Researcher: Which surface does this antibody Fv cover on the cupin domain-containing protein from Amycolatopsis?

The target is MSLVTLSEAPAIDNNNGFVFRPLAVPSRGSTELAIWQLEVAPGAKSERHTVSKEEVFLLRAGSISIEVGDEAHSPAVGDAVILPPETPLLLSNPGDEPAVLTVCTSRGIEGKLNGMVIAPPWAQ

The starting design is VH: EVKLEESGAELVRPGASVTLSCAASGYSINKYQMHWVKQPPVGGLEWIGTLSALFGKTAYNQNFKGRATLTADKSSSTAYMELRSLTSEDSAVYYCTRQYGESPFSGFFNPLAYWGQGTSVTVSS VL: DIQMTQSPSSLSASLGGKVTITCQSSQDIYYLSGWYQHKPGKGPRLLIHYTSKLLPDIPSRFSGSGSGRDYSFSISNLEPEDTATYYCLQMHNGHSTFGAGTKLELK

The predicted pose of the binder on its target:
Amino acid sequence: MSLVTLSEAPAIDNNNGFVFRPLAVPSRGSTELAIWQLEVAPGAKSERHTVSKEEVFLLRAGSISIEVGDEAHSPAVGDAVILPPETPLLLSNPGDEPAVLTVCTSRGIEGKLNGMVIAPPWAQ
Amino acid sequence: EVKLEESGAELVRPGASVTLSCAASGYSINKYQMHWVKQPPVGGLEWIGTLSALFGKTAYNQNFKGRATLTADKSSSTAYMELRSLTSEDSAVYYCTRQYGESPFSGFFNPLAYWGQGTSVTVSS
Amino acid sequence: DIQMTQSPSSLSASLGGKVTITCQSSQDIYYLSGWYQHKPGKGPRLLIHYTSKLLPDIPSRFSGSGSGRDYSFSISNLEPEDTATYYCLQMHNGHSTFGAGTKLELK
């Protein structure tokens, strides 16, 4: 099946300001890529962590701060931020409106935090 | 150091309400959901519900929906659970508890790791 | 809502032995959030998270495994202090469910 719809994507809500909606992920038919929508609520802030594979963050709406290593970026809508593998990442929405992103990576990406390796459910 | 300090034991009458408190220190209560868990004298642990203080989001076990209300006071770093229409079946120890780790992984991967000492509630017949 | 079916409800075992406890979810949950030890007069103690990851200071004689709907917890080299009730916990989309518990007694 080649069409996957956002309207049918299950929401994976961490109840702490991050909502993931799998789009083109292996469980929905992809073979090489994992792509999801990410919504980041106003005031939400992630843990500083790393991932095992390259991620690309495309800002679709709102505003977001994305720290890549020691560099902080505030992309405009339509911009992309590239996160290399094994590079510290921190996402935060300091604004008053939700931020909506499309996140693209390779199948099999794992997150690493405090020595733990975790397979994100939204990428499966 | 994360510390959850619960209010003291309660003796209440059937039909009444009780409000339990849980004072959090060592972190901002806005960063993590606060959960509440019932330990009856007989039977197993029962999850009651959760509150995300920053976002005002709650979720409740259906067995407590309509009878339990979870709130928080950010300025005092204190979470509250009001339980209404008490019966003898509500006699139990009640815990406040917080997830292990931080967002975005924490609300999804991380179980309840930090526990208060528990508050004993006795509903007199 | 997700239901967790925990088996057995009680166990009797010998010191130095091994026991296995299982939890089955009513739908795929990708991982089990935790396994807990609970003793009278004390709060629950988290032993294992994310299916198989031991918390700091938890002895390696405790273990967890599983995937999909089927999860297992084992204690080897049983010691007297292992007498307790054990629970699985799942957390999914803001809702949580404990298994019904397994009471472990040592002979």
């Amino acid at each position: 099946m080649s069409l996957v719809t956002l309207s049918e994507a299950p929401a994976i809500d961490n109840n702490n300001g991050f909502v993931f909606r799998p789009l083109a992920v292996p469980s929905r038919g992809s073979t090489e890529l994992a792509i999801w929508q990410l919504e980041v609520a106003p005031g939400a802030k992630s843990e500083r962590h790393t991932v095992s594979k390259e991620e690309v963050f495309l800002l679709r709406a709102g505003s977001i701060s994305i720290e890549v290593g020691d560099e902080a970026h505030s992309p405009a809508v339509g911009d992309a931020v590239i996160l290399p593998p094994e590079t510290p990442l921190l996402l935060s929405n300091p604004g008053d409106e939700p931020a909506v992103l499309t996140v693209c990576t390779s199948r099999g990406i794992e997150g690493k935090l405090n020595g733990m390796v975790i397979a994100p459910p939204w990428a499966q | 150091e994360v510390k959850l300090e619960e209010s003291g034991a309660e003796l209440v009458r059937p039909g009444a309400s009780v409000t339990l408190s849980c004072a959090a220190s060592g972190y901002s209560i806005n960063k993590y959901q606060m959960h509440w868990v019932k330990q009856p004298p007989v039977g197993g642990l029962e999850w009651i519900g959760t509150l995300s203080a920053l976002f005002g989001k709650t979720a409740y076990n259906q067995n407590f929906k309509g009878r339990a209300t979870l709130t928080a006071d950010k300025s005092s770093s204190t979470a509250y659970m009001e339980l209404r229409s008490l019966t003898s079946e509500d006699s139990a120890v009640y815990y406040c508890t917080r997830q292990y780790g931080e967002s975005p992984f924490s609300g999804f991967f991380n179980p309840l790791a930090y526990w208060g000492q528990g508050t004993s509630v006795t509903v007199s017949s | 809502d997700i239901q967790m079916t925990q088996s057995p409800s009680s166990l009797s075992a010998s010191l130095g032995g091994k026991v296995t406890i299982t939890c089955q979810s009513s739908q795929d949950i990708y991982y089990l959030s935790g396994w807990y030890q609970h003793k009278p007069g004390k709060g629950p103690r988290l032993l294992i998270h994310y299916t198989s990851k031991l918390l700091p200071d938890i002895p390696s004689r405790f273990s967890g495994s599983g995937s999909g709907r089927d999860y297992s917890f084992s204690i080897s080299n049983l010691e007297p202090e292992d007498t307790a009730t054990y629970y699985c916990l799942q957390m999914h989309n803001g809702h949580s469910t404990f298994g019904a518990g397994t009471k472990l007694e040592l002979k």

Modeller: Numbering each chain sequentially, it covers the target's polar D13–N16 loop, a patch around E47, and the largely hydrophobic M116–W122 stretch. All structures are predicted, and every effect comes from a computed assessment of the interface rather than a measurement.

Researcher: What does light K53→Y do? This CDR-L2 lysine only grazes target V117.

Modeller: Predicted affinity increases greatly, making this candidate the baseline. The pose shifts, and the tyrosine lies against target M116 and hydrogen-bonds to the V117 backbone. A ring with a hydroxyl probably suits a strand offering both nonpolar surface and exposed backbone.

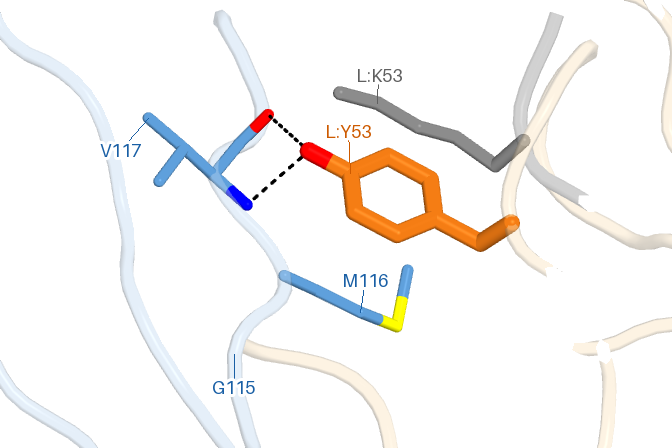
Light K53→Y beside target M116 and V117, with the old side chain gray, the new orange and target residues blue. Dashes in these pictures mark polar contacts in a single prediction; the description keeps to bonds found in a majority of the models.

Researcher: And nearby light Y50→A? That tyrosine contacts target M116 and I118 and hydrogen-bonds to the A119 backbone.

Modeller: It is predicted to be tolerated, without displacing the baseline. Alanine hardly reaches I118, but new contacts elsewhere, including heavy F108 against target P121, may compensate.

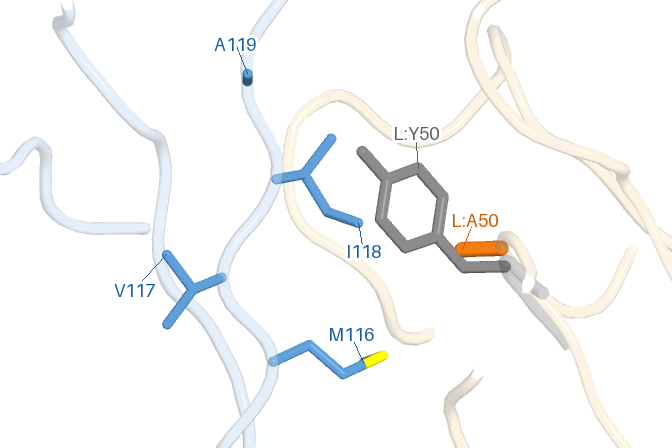
Light Y50→A near target M116, I118 and A119.

Researcher: What about heavy F109→N/light N93→I? The CDR-H3 phenylalanine rests on target I118, P121 and W122, while the CDR-L3 asparagine hydrogen-bonds to D13 and N14.

Modeller: Predicted binding is about the same, so neither is kept. Heavy N109 meets target N14 instead, and light I93 retains only its backbone bond to N14. The contacts don't explain why the losses cost so little.

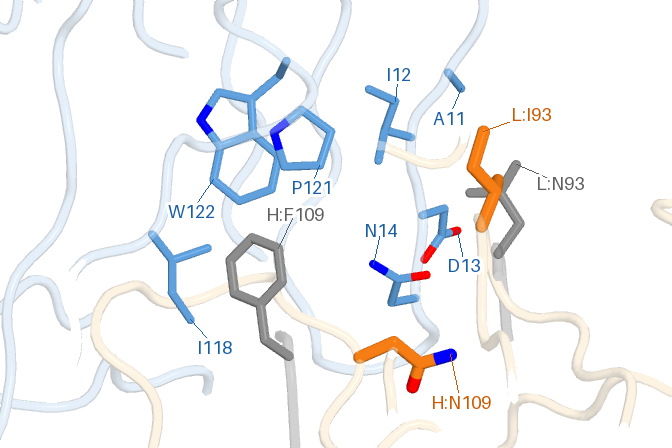
Heavy F109→N/light N93→I with target D13, N14, I118, P121 and W122.

Researcher: Heavy E102 in CDR-H3 hydrogen-bonds to target N114. Does heavy E102→K matter?

Modeller: Predicted affinity holds steady, and the baseline stays. Lysine only brushes target L113, N114 and M116, and the salt bridge from heavy K57 to target D13 disappears. Neither lost bond seems essential here.

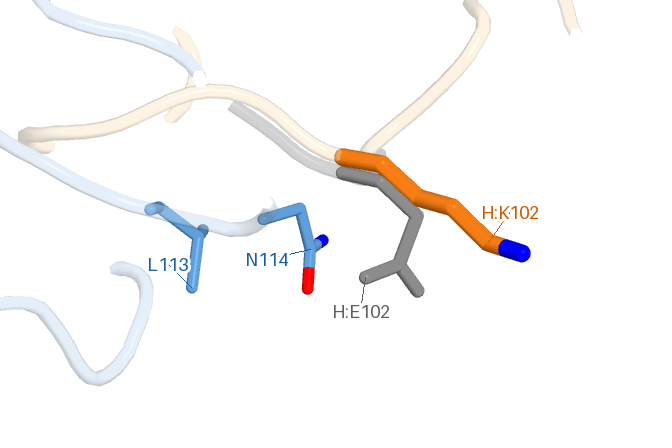
Heavy E102→K near target L113 and N114.

Researcher: How does heavy Q33→I fare? This CDR-H1 glutamine hydrogen-bonds to the backbone of target N14 and N15.

Modeller: The modelled interaction gets much weaker. Isoleucine touches N15 and N16, but its side chain cannot hydrogen-bond, and the pose moves. Glutamine's amide probably helps anchor this loop, so it remains.

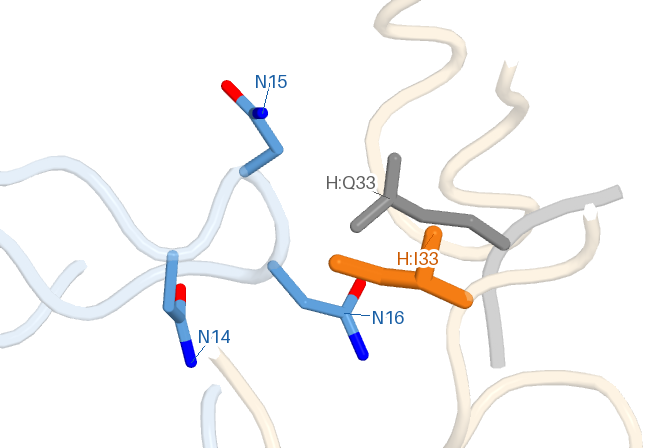
Heavy Q33→I beside target N14, N15 and N16.

Researcher: And heavy P104→N? That CDR-H3 proline sits against target H49, G111, K112, L113, M116 and I118.

Modeller: Predicted affinity decreases, and proline stays. In an altered pose, asparagine contacts target E47 and makes a backbone hydrogen bond to N14. Losing both nonpolar packing and proline's rigidity may be responsible.

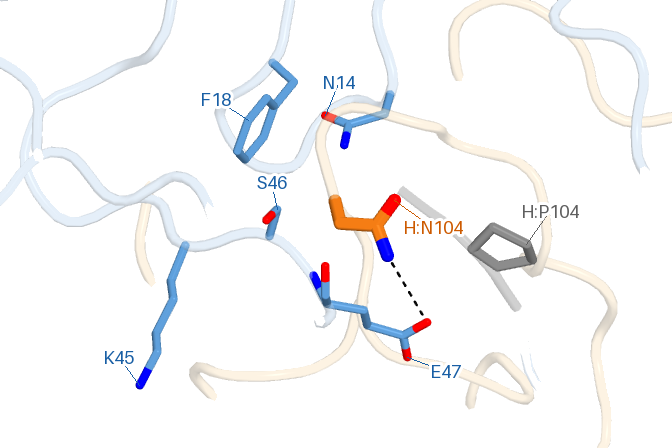
Heavy P104→N near target N14 and E47, with the old binder laid onto the new pose.

Researcher: Light S33 in CDR-L1 has no lasting target contact. What happens with light S33→L?

Modeller: Predicted binding is stronger, and leucine joins the baseline. It makes no lasting contact either, but light H92 now meets target P121, and the light G94 backbone bonds to N15. Leucine may act indirectly by settling the neighbouring loops.

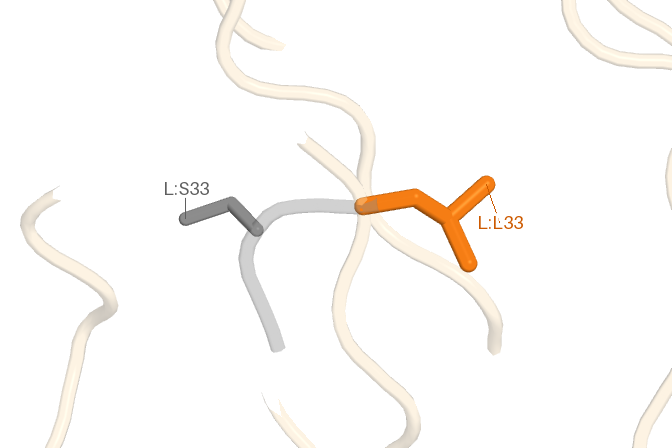
Light S33→L, with no target residue close enough to be drawn.

Researcher: What about light H92→F, at that CDR-L3 contact with target P121?

Modeller: The modelled interaction is essentially unchanged, as is the baseline. Phenylalanine reaches target I12 as well as P121, but the extra nonpolar contact apparently adds little.

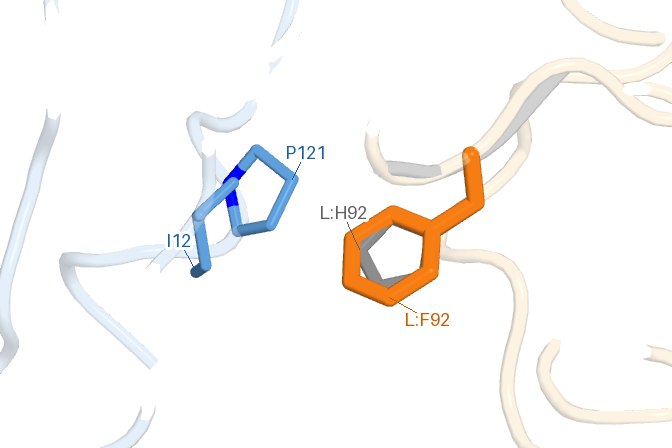
Light H92→F beside target I12 and P121.

Researcher: And heavy G107→P/light H92→F together? The CDR-H3 glycine skims target N16 and E47, and the histidine touches P121.

Modeller: The pair is predicted to be advantageous, and both are carried forward. Heavy P107 rests on target F20, light F92 on I12 and P121, and heavy F108 gains target H49. Since light H92→F alone is neutral, proline probably makes the difference, perhaps by restricting a flexible loop, though it may need its partner.

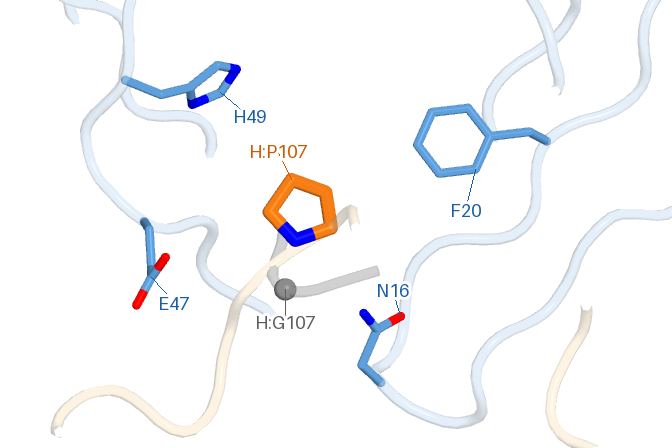
Heavy G107→P near target N16, F20, E47 and H49.

Researcher: What of heavy F108→Y/light Y50→N? The CDR-H3 phenylalanine nestles among target H49, L113, I118, P120 and W122. The tyrosine still contacts M116 and I118 and bonds to A119.

Modeller: Predicted affinity decreases sharply, so both are discarded. Heavy Y108 keeps all those contacts except L113, while light N50 scarcely reaches I118. A hydroxyl in a hydrophobic pocket could hurt, as could losing the light-chain ring, but the two effects cannot be separated.

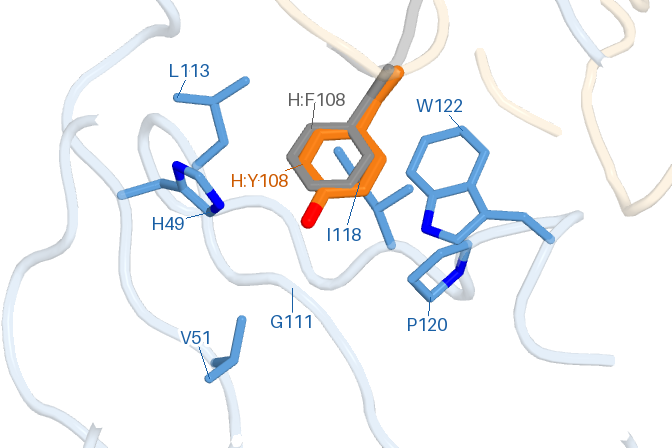
Heavy F108→Y among target H49, L113, I118, P120 and W122.

Researcher: How about light Y50→M alone, at those same contacts with target M116, I118 and A119?

Modeller: It is predicted to be highly damaging, and tyrosine stays. Methionine lies against target P121, giving up all three. Yet alanine is tolerated in an earlier baseline, so either tyrosine matters more with the reshaped loops, or methionine itself fits poorly.

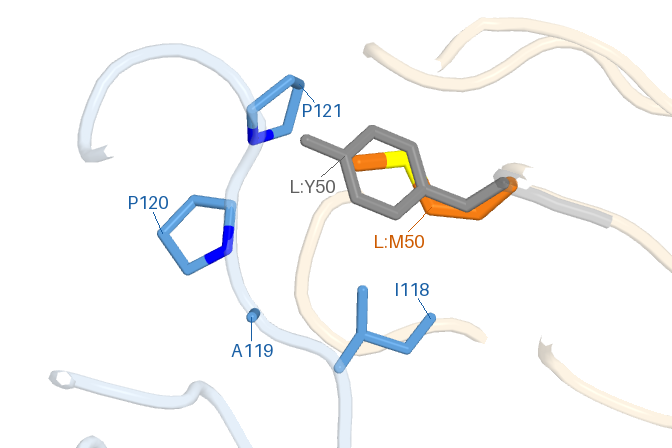
Light Y50→M near target I118, A119 and P121, with the old binder laid onto the new pose.

Researcher: Heavy P107 rests on target F20. What does heavy P107→T do?

Modeller: Predicted binding is comparable, and the baseline keeps proline. Threonine contacts target F18 and S46 and hydrogen-bonds to N16 and E47. Those bonds may replace the proline's packing, and both residues restrict the backbone more than glycine does.

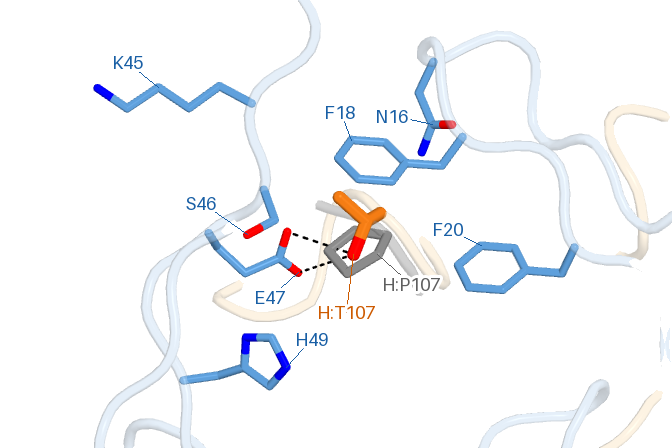
Heavy P107→T with target N16, F18, F20, S46 and E47.

Researcher: And heavy S103→T/F105→L in CDR-H3? The serine hydrogen-bonds to target E47, and the phenylalanine covers K45 and S46.

Modeller: Predicted affinity hardly moves, so neither is adopted. Threonine touches E47 without the bond, and leucine only grazes N16 and K45. These original contacts seem to contribute little.

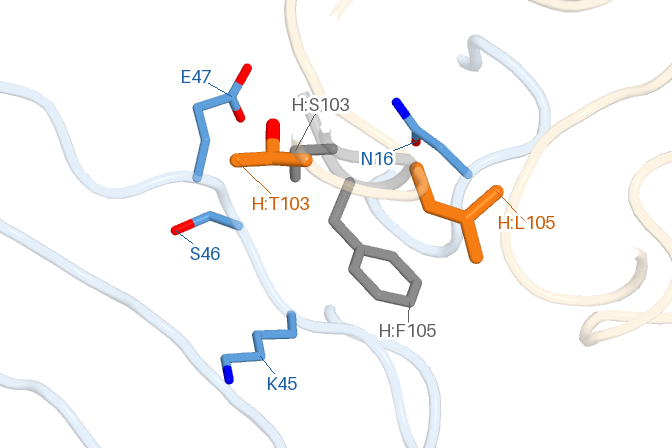
Heavy S103→T/F105→L near target N16, K45, S46 and E47.

Researcher: What about heavy T50→R/light Y53→I? The CDR-H2 threonine just brushes target N15, while the tyrosine lies on M116 and bonds to V117.

Modeller: The modelled interaction gets far weaker, and the baseline stands. The pose shifts, with arginine hydrogen-bonding to N15 and isoleucine making only glancing contact with M116–I118. Losing the tyrosine is a plausible cause, given its earlier benefit, but the bulky arginine may share the blame.

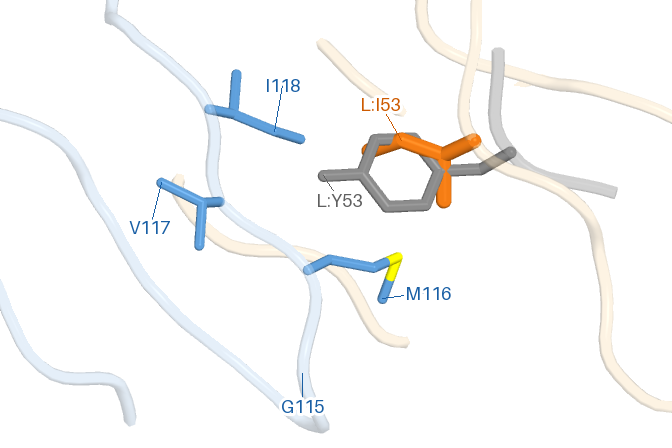
Light Y53→I beside target M116, V117 and I118.

Researcher: Which design is best overall?

Modeller: The one with light S33→L/K53→Y/H92→F and heavy G107→P. Its predicted binding is much stronger than the starting design's, and its interface is confidently modelled.

Its sequence is VH: EVKLEESGAELVRPGASVTLSCAASGYSINKYQMHWVKQPPVGGLEWIGTLSALFGKTAYNQNFKGRATLTADKSSSTAYMELRSLTSEDSAVYYCTRQYGESPFSPFFNPLAYWGQGTSVTVSS VL: DIQMTQSPSSLSASLGGKVTITCQSSQDIYYLLGWYQHKPGKGPRLLIHYTSYLLPDIPSRFSGSGSGRDYSFSISNLEPEDTATYYCLQMFNGHSTFGAGTKLELK

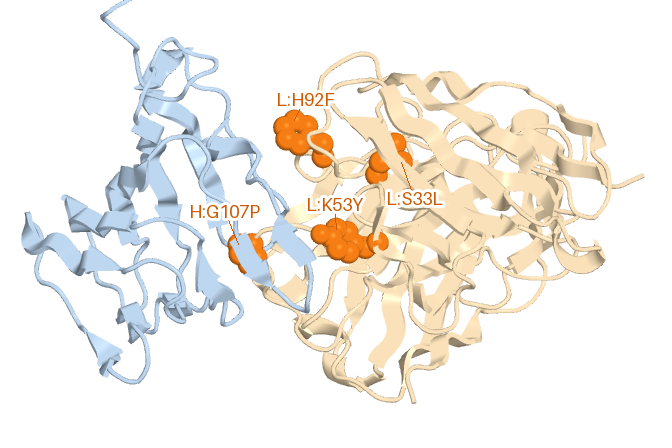
The final complex, with the target pale blue, the binder pale orange and side chains that differ from the start as orange spheres.

Researcher: What does this target want from a binder?

Modeller: The predictions favor side chains that both cover the target's M116–A119 stretch and hydrogen-bond to its backbone: tyrosine at light 53 and, depending on context, light 50. The target's asparagine loop suits a polar partner such as heavy Q33. In CDR-H3 they favor proline at 104, proline or threonine at 107, and, less certainly, phenylalanine at 108 in the pocket by target I118 and W122. Leucine at light 33 appears to help indirectly. They argue against isoleucine at heavy 33, asparagine at heavy 104 and methionine at light 50, and against the pairs heavy F108→Y/light Y50→N and heavy T50→R/light Y53→I.